# Mutating a minibinder against TsaE

The target is tRNA threonylcarbamoyladenosine biosynthesis protein TsaE from Flavobacteriales.

Target sequence: MSYKVVYSLNKIDEISQLIIDKIKTVKTIMLRGELGSGKTTLVKSVLKRMGVNDSVTSPTFSILNEYDFAENIIYHFDLYRVKNIEELNVIGFEDYIYSQNTCFIEWPEIVLNKINLKYLDIEIRYLDEDKREIIIKEID

Starting binder: MSDEEFLRELGRILDQVPSGGRVRVYAVDLARPSEDIIEELTRAGLRIRARRAGDRTIWRLEFEDPERVRRFLRSR

This is the structural model for those sequences.
């Protein structure tokens, strides 16, 4: 199944709600797109709608942020700085992915062929300053 | 020693985590803090551990309450 739409960044709430509805059945969300495409902005919007306030500006050092709030554990990976799979093994990446907790993964390319589970693939393409194209696919 | 750079980097990490509640972060490419700074941060509720991964250090940062650490950074 796939879903494709052009959206304005000021209308990100509608896309965020779609993702929240999908999270109920698909726990791993992979976000692909070039730098500046809006991946982190979308994650922030989704997290805010889930009740995670005051989250996230420009994360340049983090590989993984783990949040305990209310009744949920949420994992947010940014793999941009990861050099190789061994670094992910050091932090126990597979334990998080197979935990059945919600995982957002930005820059997932290094792990896409290493994962044997269902996930939501989100590609964000830059169109212009205030518009993006988003493609959402469920991958089994 | 580049304590000032580490504290600046820590502030940027704190900008990406929610307020309240316990938070754990794994980070790379941080400046190495002095033992004195680590001790001060421990008293402010931040537990810092380092793990070697090849030629890099992966830092595990466990915040009991990120706001306590934010207050520490503001008071310096």
């Amino acid at each position: 199944m796939s879903y494709k739409v052009v959206y304005s960044l000021n209308k990100i709430d509608e896309i965020s709600q779609l993702i929240i509805d999908k999270i109920k059945t698909v726990k791993t969300i992979m976000l692909r797109g070039e730098l500046g495409s809006g991946k982190t902005t979308l994650v922030k919007s989704v997290l805010k709608r889930m009740g995670v306030n005051d989250s996230v500006t420009s994360p340049t050092f983090s590989i993984l942020n783990e949040y305990d709030f209310a009744e949920n554990i949420i994992y947010h990976f940014d793999l941009y700085r990861v050099k190789n799979i061994e670094e992910l093994n050091v932090i126990g990446f597979e334990d998080y992915i197979y935990s059945q907790n919600t995982c957002f993964i930005e820059w997932p390319e290094i792990v896409l062929n290493k994962i044997n589970l269902k996930y939501l693939d989100i590609e964000i393409r830059y169109l212009d300053e205030d518009k993006r194209e988003i493609i959402i696919k469920e991958i089994d | 020693m580049s304590d000032e750079e580490f504290l600046r980097e820590l502030g940027r990490i704190l900008d990406q985590v929610p307020s309240g509640g316990r938070v754990r972060v794994y980070a790379v490419d941080l400046a190495r803090p002095s033992e004195d700074i680590i001790e001060e941060l421990t008293r402010a509720g931040l537990r810092i551990r380092a793990r070697r991964a090849g030629d890099r250090t992966i830092w595990r940062l466990e915040f009991e309450d990120p706001e306590r650490v934010r207050r520490f950074l503001r008071s310096r």

Every structure and binding outcome here is a computational prediction, not a measurement.

## I to G at position 13

The binder's I13, in its first helix, rests against target F61. Cutting it to glycine is expected to hurt. The variant has no reliable pose, but glycine plausibly costs both a hydrophobic contact and helix stability.

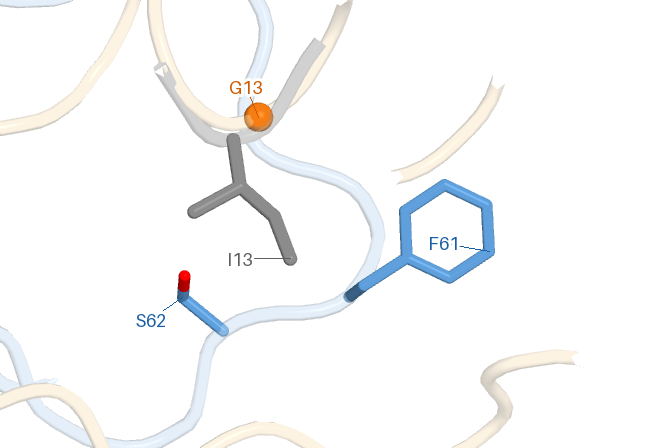
I to G at position 13, overlaid on the earlier pose near target F61 and S62, with the old side chain gray, the new orange and target residues blue. Throughout, dashed lines are the polar contacts of just the one model drawn; the text follows the consensus of the predictions, so the two can differ.

## R to T at position 24, Y to T at position 26

On the binder's first strand, R24 forms a salt bridge with target E66, while Y26 lies against target L64 and I91. Two threonines are expected to help, and this variant becomes the current lead.

Both keep their backbone hydrogen bonds to the target strand. Binder R22 adds another with target D68, and binder R60 takes over the salt bridge. Threonine's preference for strands may favor this pairing, though neither mutation is tested alone.

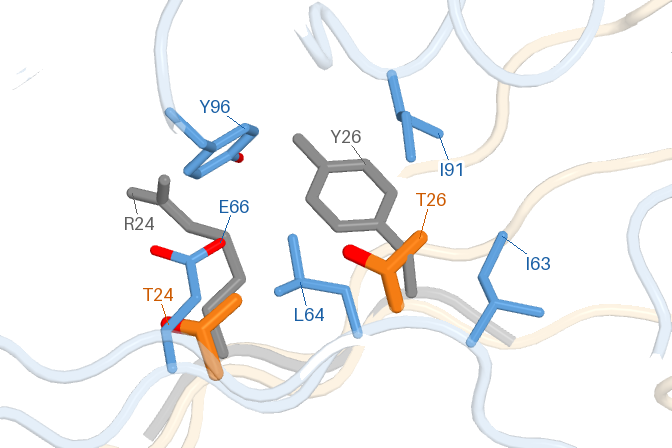
R to T at position 24 and Y to T at position 26, with target I63, L64, E66 and I91.

## G to N at position 54, R to I at position 56

The binder's loop residue G54 has no steady contact, while R56 on the third strand touches target R81, K83 and E87. Replacing both is expected to make little difference, so the current lead stays. N54 meets target V90, and I56 meets target E86, E87 and V90, perhaps offsetting the lost salt bridge to E87.

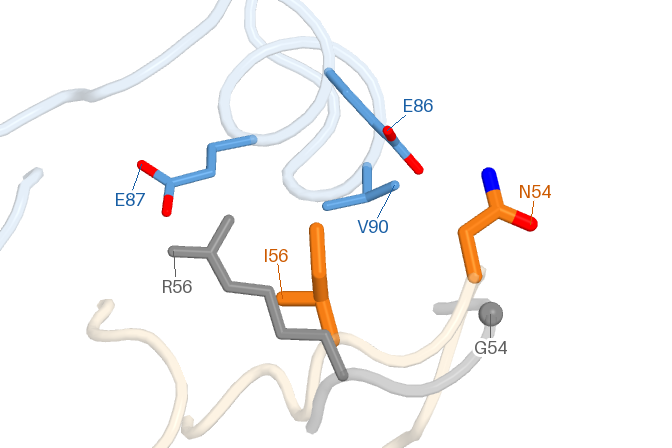
G to N at position 54 and R to I at position 56, with the old binder overlaid on the new pose near target E86, E87 and V90.

## V to N at position 25

Binder V25 only grazes target S62, L64 and N65. Asparagine here is expected to hurt badly, and no dependable pose emerges. A polar residue poorly suited to strands may destabilize the binder's pairing edge.

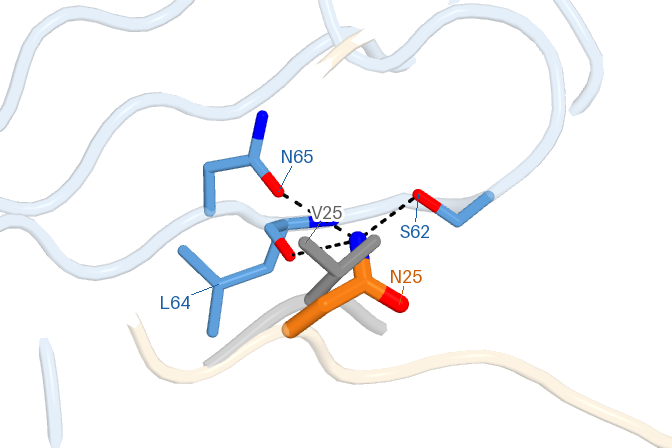
V to N at position 25, with target S62, L64 and N65.

## V to I at position 23

On the first strand, binder V23 sits against target Y67. Isoleucine is expected to help and joins the current lead. It touches the same tyrosine, so its extra carbon may simply fit the ring more snugly.

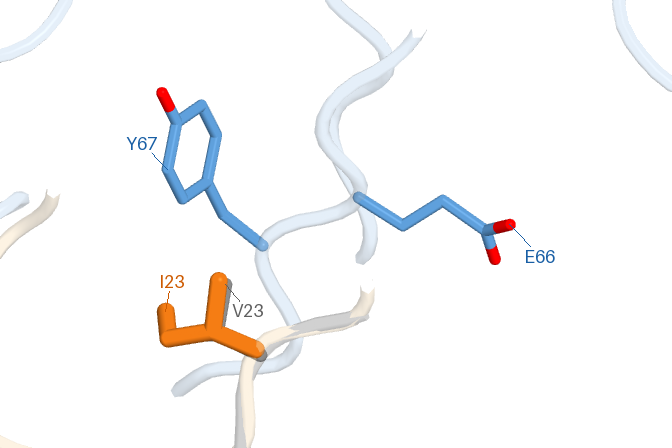
V to I at position 23, with target E66 and Y67.

## T to L at position 24, A to T at position 27

Binder T24 pairs with target E66, and binder A27 touches target F61. Together these mutations are expected to hurt greatly. Without a trustworthy pose, contacts cannot explain why or identify the mutation responsible.

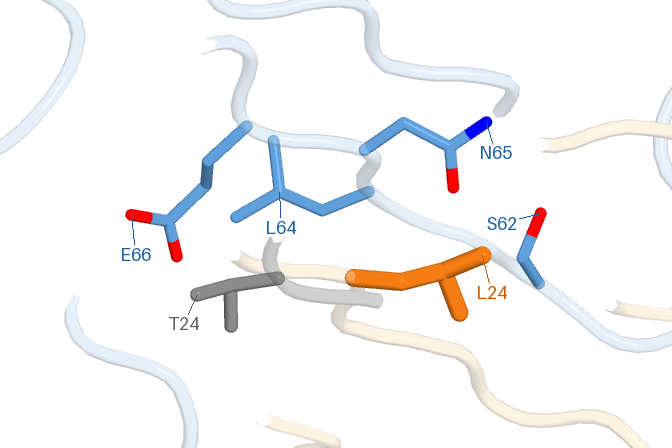
T to L at position 24, overlaid on the earlier pose near target L64, N65 and E66.

## R to V at position 12, V to I at position 25

The binder's helical R12 leans on target F61, and its V25 now contacts target S62. No real change is expected from this pair, which is set aside. V12 still reaches target F61 and I25 meets target N65, suggesting an even exchange of contacts.

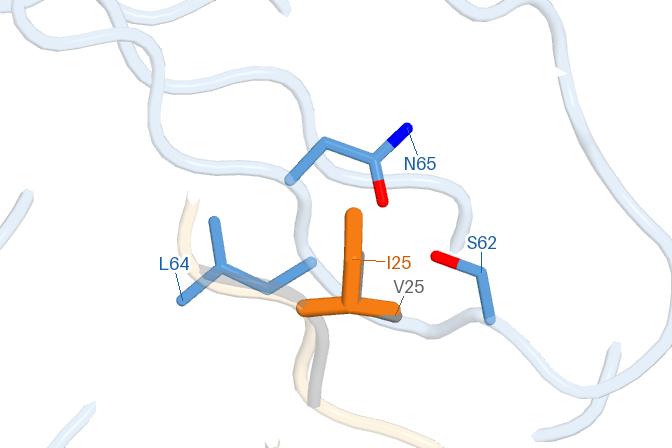
V to I at position 25, with target S62, L64 and N65.

## R to E at position 12

This mutation reverses the charge of binder R12, beside target F61. Predicted binding holds level, leaving the current lead in place. Glutamate touches the same ring, so charge seems unimportant here.

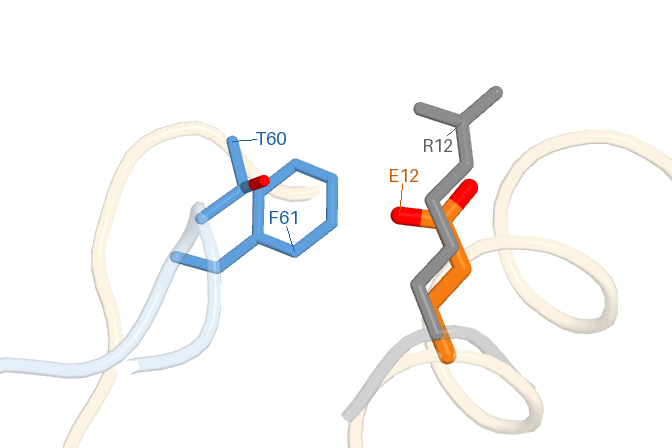
R to E at position 12, with target T60 and F61.

## V to L at position 17, G to Y at position 20

In the loop before the binder's first strand, V17 brushes target V56 and N65, and G20 has no stable partner. The pair is expected to help, and both carry forward.

L17 remains peripheral, but Y20 hydrogen bonds to the backbone of target G51 and lies against target F69. Tyrosine, combining a ring with a hydroxyl, looks the likelier contributor, although this variant does not isolate it.

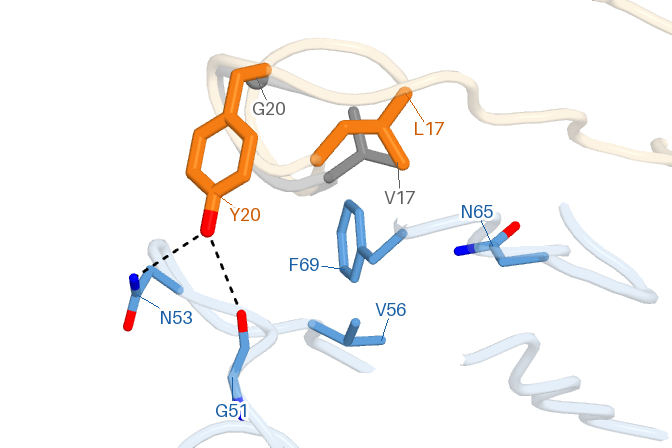
V to L at position 17 and G to Y at position 20, with target G51, V56, N65 and F69.

## R to E at position 12, A to R at position 27, R to L at position 51

Binder R12 now only skims target F61, which binder A27 contacts. On the binder's second strand, R51 touches target V90 and hydrogen bonds to its backbone. This combination is expected to help and becomes the current lead.

E12 has no steady contact, and R27 stays on target F61 as binder E9 and I13 leave it. L51 loses the hydrogen bond but still touches target V90. Leucine may suit that nonpolar neighbor better, though the credit cannot be divided.

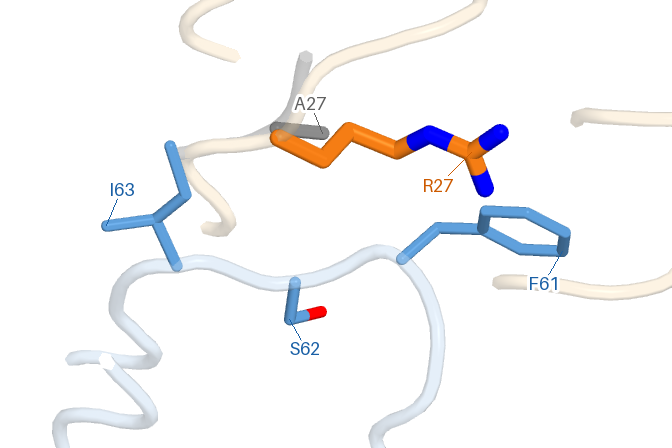
A to R at position 27, with target F61, S62 and I63.

## Y to R at position 20, V to A at position 25, T to V at position 26

Binder Y20 engages target G51, N53 and F69. The binder's V25 makes only glancing contacts, while its T26 touches target L64 and I91. Changing all three is expected to hurt severely.

V26 preserves threonine's contacts, but R20 finds no steady partner and binder I23 loses target F69. The missing tyrosine is a plausible cause, and A25 may also weaken the strand.

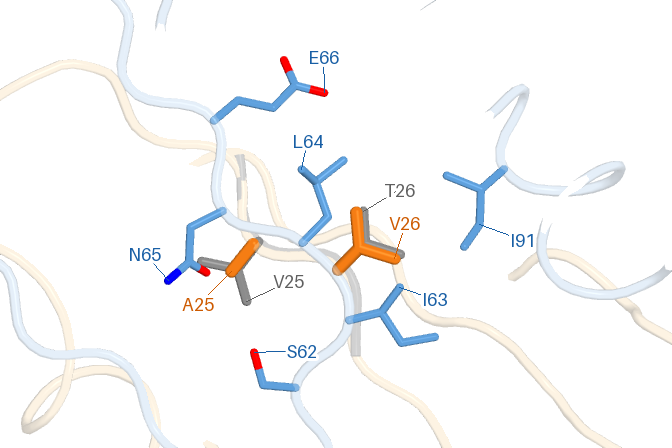
V to A at position 25 and T to V at position 26, with target I63, L64, N65 and I91.

## R to E at position 22, I to V at position 23, R to I at position 27

Along the binder's first strand, R22 pairs with target D68, I23 touches target Y67 and F69, and R27 meets target F61. These mutations are expected to hurt a great deal.

E22 keeps the backbone bond but brings negative charge beside target D68, while V23 loses target F69. I27 contacts target F61 and S62. Repulsion and reduced packing could both contribute.

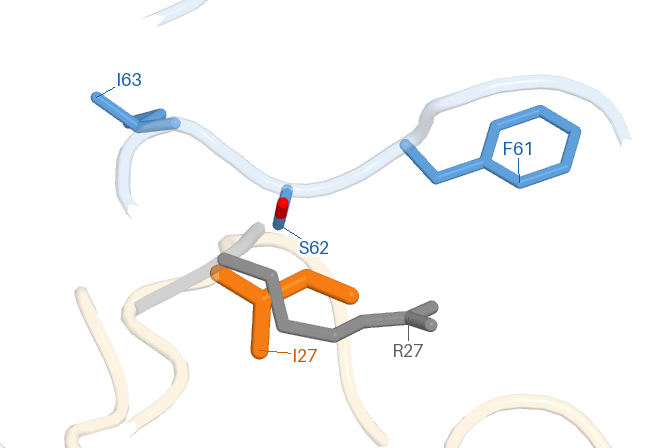
R to I at position 27, with target F61, S62 and I63.

## L to F at position 17, P to R at position 18

In the binder's loop, L17 grazes target D54 and P18 rests on target Y67 and F69. The variant is expected to hurt predicted binding substantially.

F17 reaches target N65 and Y67, and R18 makes a backbone hydrogen bond to target D54. However, binder Y20 loses target G51 and F69, and binder I23 loses target Y67, suggesting an unfavorably reshaped loop.

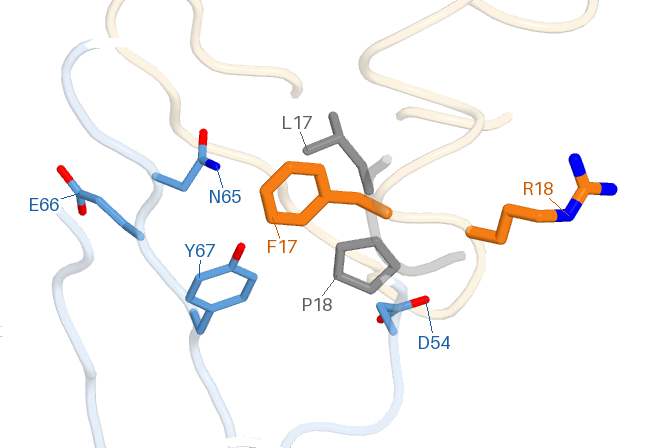
L to F at position 17 and P to R at position 18, with the old binder overlaid on the new pose near target D54, N65 and Y67.

## I to V at position 58

On the third strand, binder I58 spans target E87 and I91. Shortening it is expected to hurt. Valine retains only target I91, so isoleucine's extra reach appears useful.

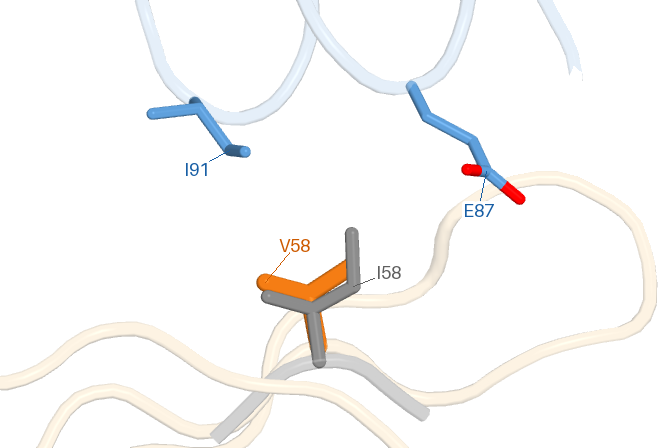
I to V at position 58, with target E87 and I91.

## R to L at position 22

Binder R22 pairs backbone to backbone with target D68. Leucine is expected to hurt sharply, even though it keeps that bond and lies against the aspartate. Arginine may supply a longer-range attraction that neither leucine nor glutamate offers.

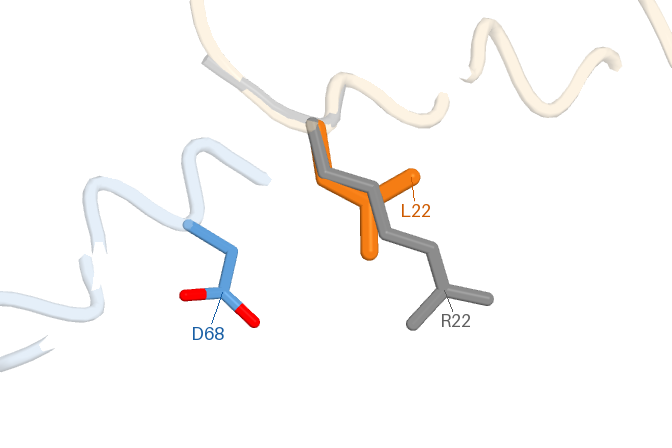
R to L at position 22, with target D68.

## P to E at position 18, Y to F at position 20, R to K at position 27

Binder P18 and Y20 share target F69, the tyrosine also bonds to target G51, and binder R27 touches target F61. Replacing the three is expected to hurt heavily.

E18 has no lasting contact, F20 merely brushes target N53, and K27 shifts to target S62. Losing proline's rigidity and tyrosine's hydroxyl may release the loop.

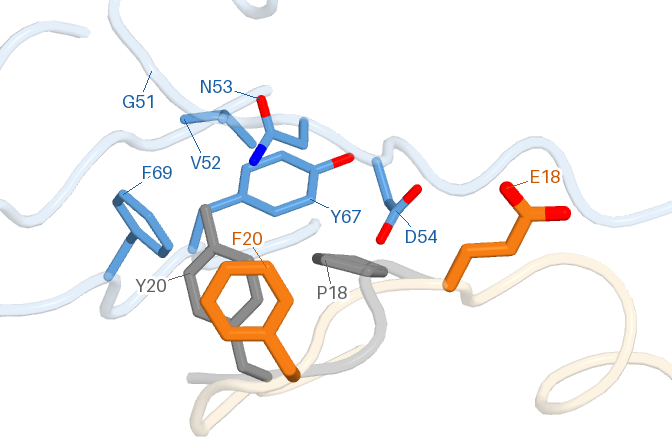
P to E at position 18 and Y to F at position 20, with target G51, N53, Y67 and F69.

## Q to M at position 16, L to V at position 17

The binder's helical Q16 touches target T57 and hydrogen bonds to the backbone of target S58, while its L17 skims target D54. The pair is expected to neither help nor hurt and is not kept. M16 meets target P59, perhaps compensating for the lost bond, and V17 stays marginal.

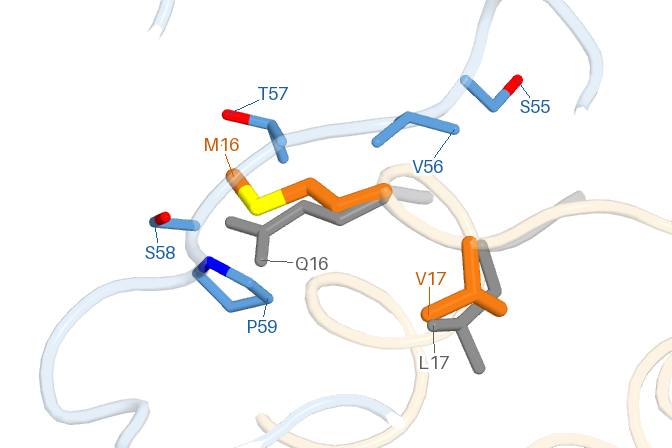
Q to M at position 16 and L to V at position 17, with target S55, T57, S58 and P59.

## Q to S at position 16, I to V at position 23, R to I at position 60

Binder Q16 contacts target T57 and S58, and binder I23 spans target Y67 and F69. On the binder's third strand, R60 forms a salt bridge with target E66 and a hydrogen bond with target Y96. This set is expected to hurt.

S16 hardly reaches the target, V23 loses target F69, and I60 holds neither of arginine's partners. Any of these losses could matter.

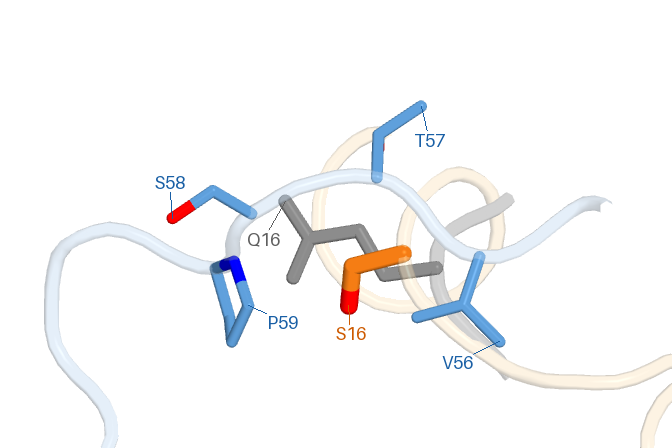
Q to S at position 16, with target V56, T57, S58 and P59.

## D to W at position 29, I to E at position 58

The binder's loop residue D29 lightly touches target F61 and R81, while its I58 contacts target E87 and I91. These mutations are expected to hurt badly, and no reliable pose results. Glutamate probably fits poorly between an acidic and a hydrophobic neighbor, though the bulky tryptophan may also interfere.

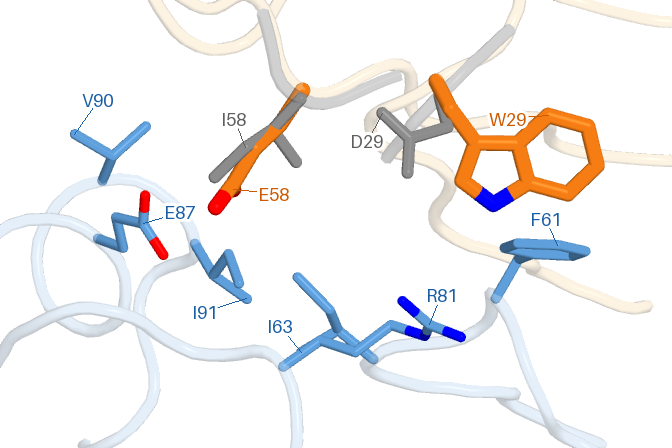
D to W at position 29 and I to E at position 58, overlaid on the earlier pose near target F61, R81, E87 and I91.

## The final design and what TsaE favors

The best design overall carries E12, L17, Y20, I23, T24, T26, R27 and L51, and is predicted to bind far better than the start, with a confidently modelled interface.

Final binder: MSDEEFLRELGEILDQLPSYGRITVTRVDLARPSEDIIEELTRAGLRIRALRAGDRTIWRLEFEDPERVRRFLRSR

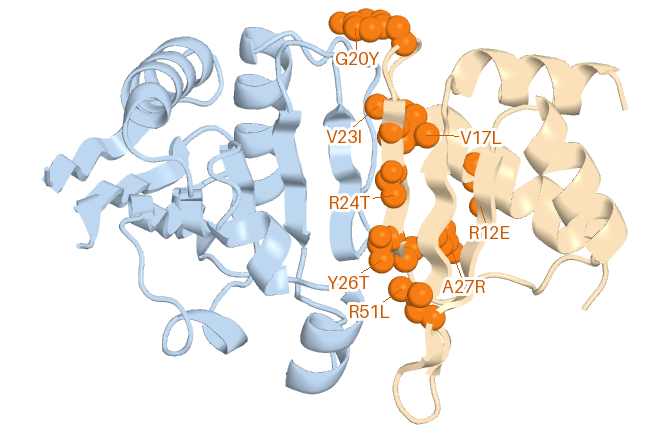
The final complex, with the target pale blue, the binder pale orange and side chains that differ from the start as orange spheres.

The predictions favor a binder whose backbone, from position 22 to 28, pairs with target F61, I63, L64, E66 and D68. Along that stretch they prefer arginine at 22 beside the target's aspartate, followed by beta-branched residues: isoleucine at 23, threonine at 24 and 26, and a hydrophobic valine or isoleucine at 25.

On one flank, they favor binder P18 and Y20, which join I23 around target Y67 and F69. On the other, they favor nonpolar binder L51 and I58 against target V90 and I91, with binder R60 reaching target E66 and Y96. Binder position 12 appears tolerant.

The predictions argue against glycine at binder position 13, asparagine at 25, losing the positive charge at 22 and shortening the side chain at 58. Combined mutations also suggest avoiding acidic residues next to target D68 or E87, and loop changes that pull binder Y20 off the target.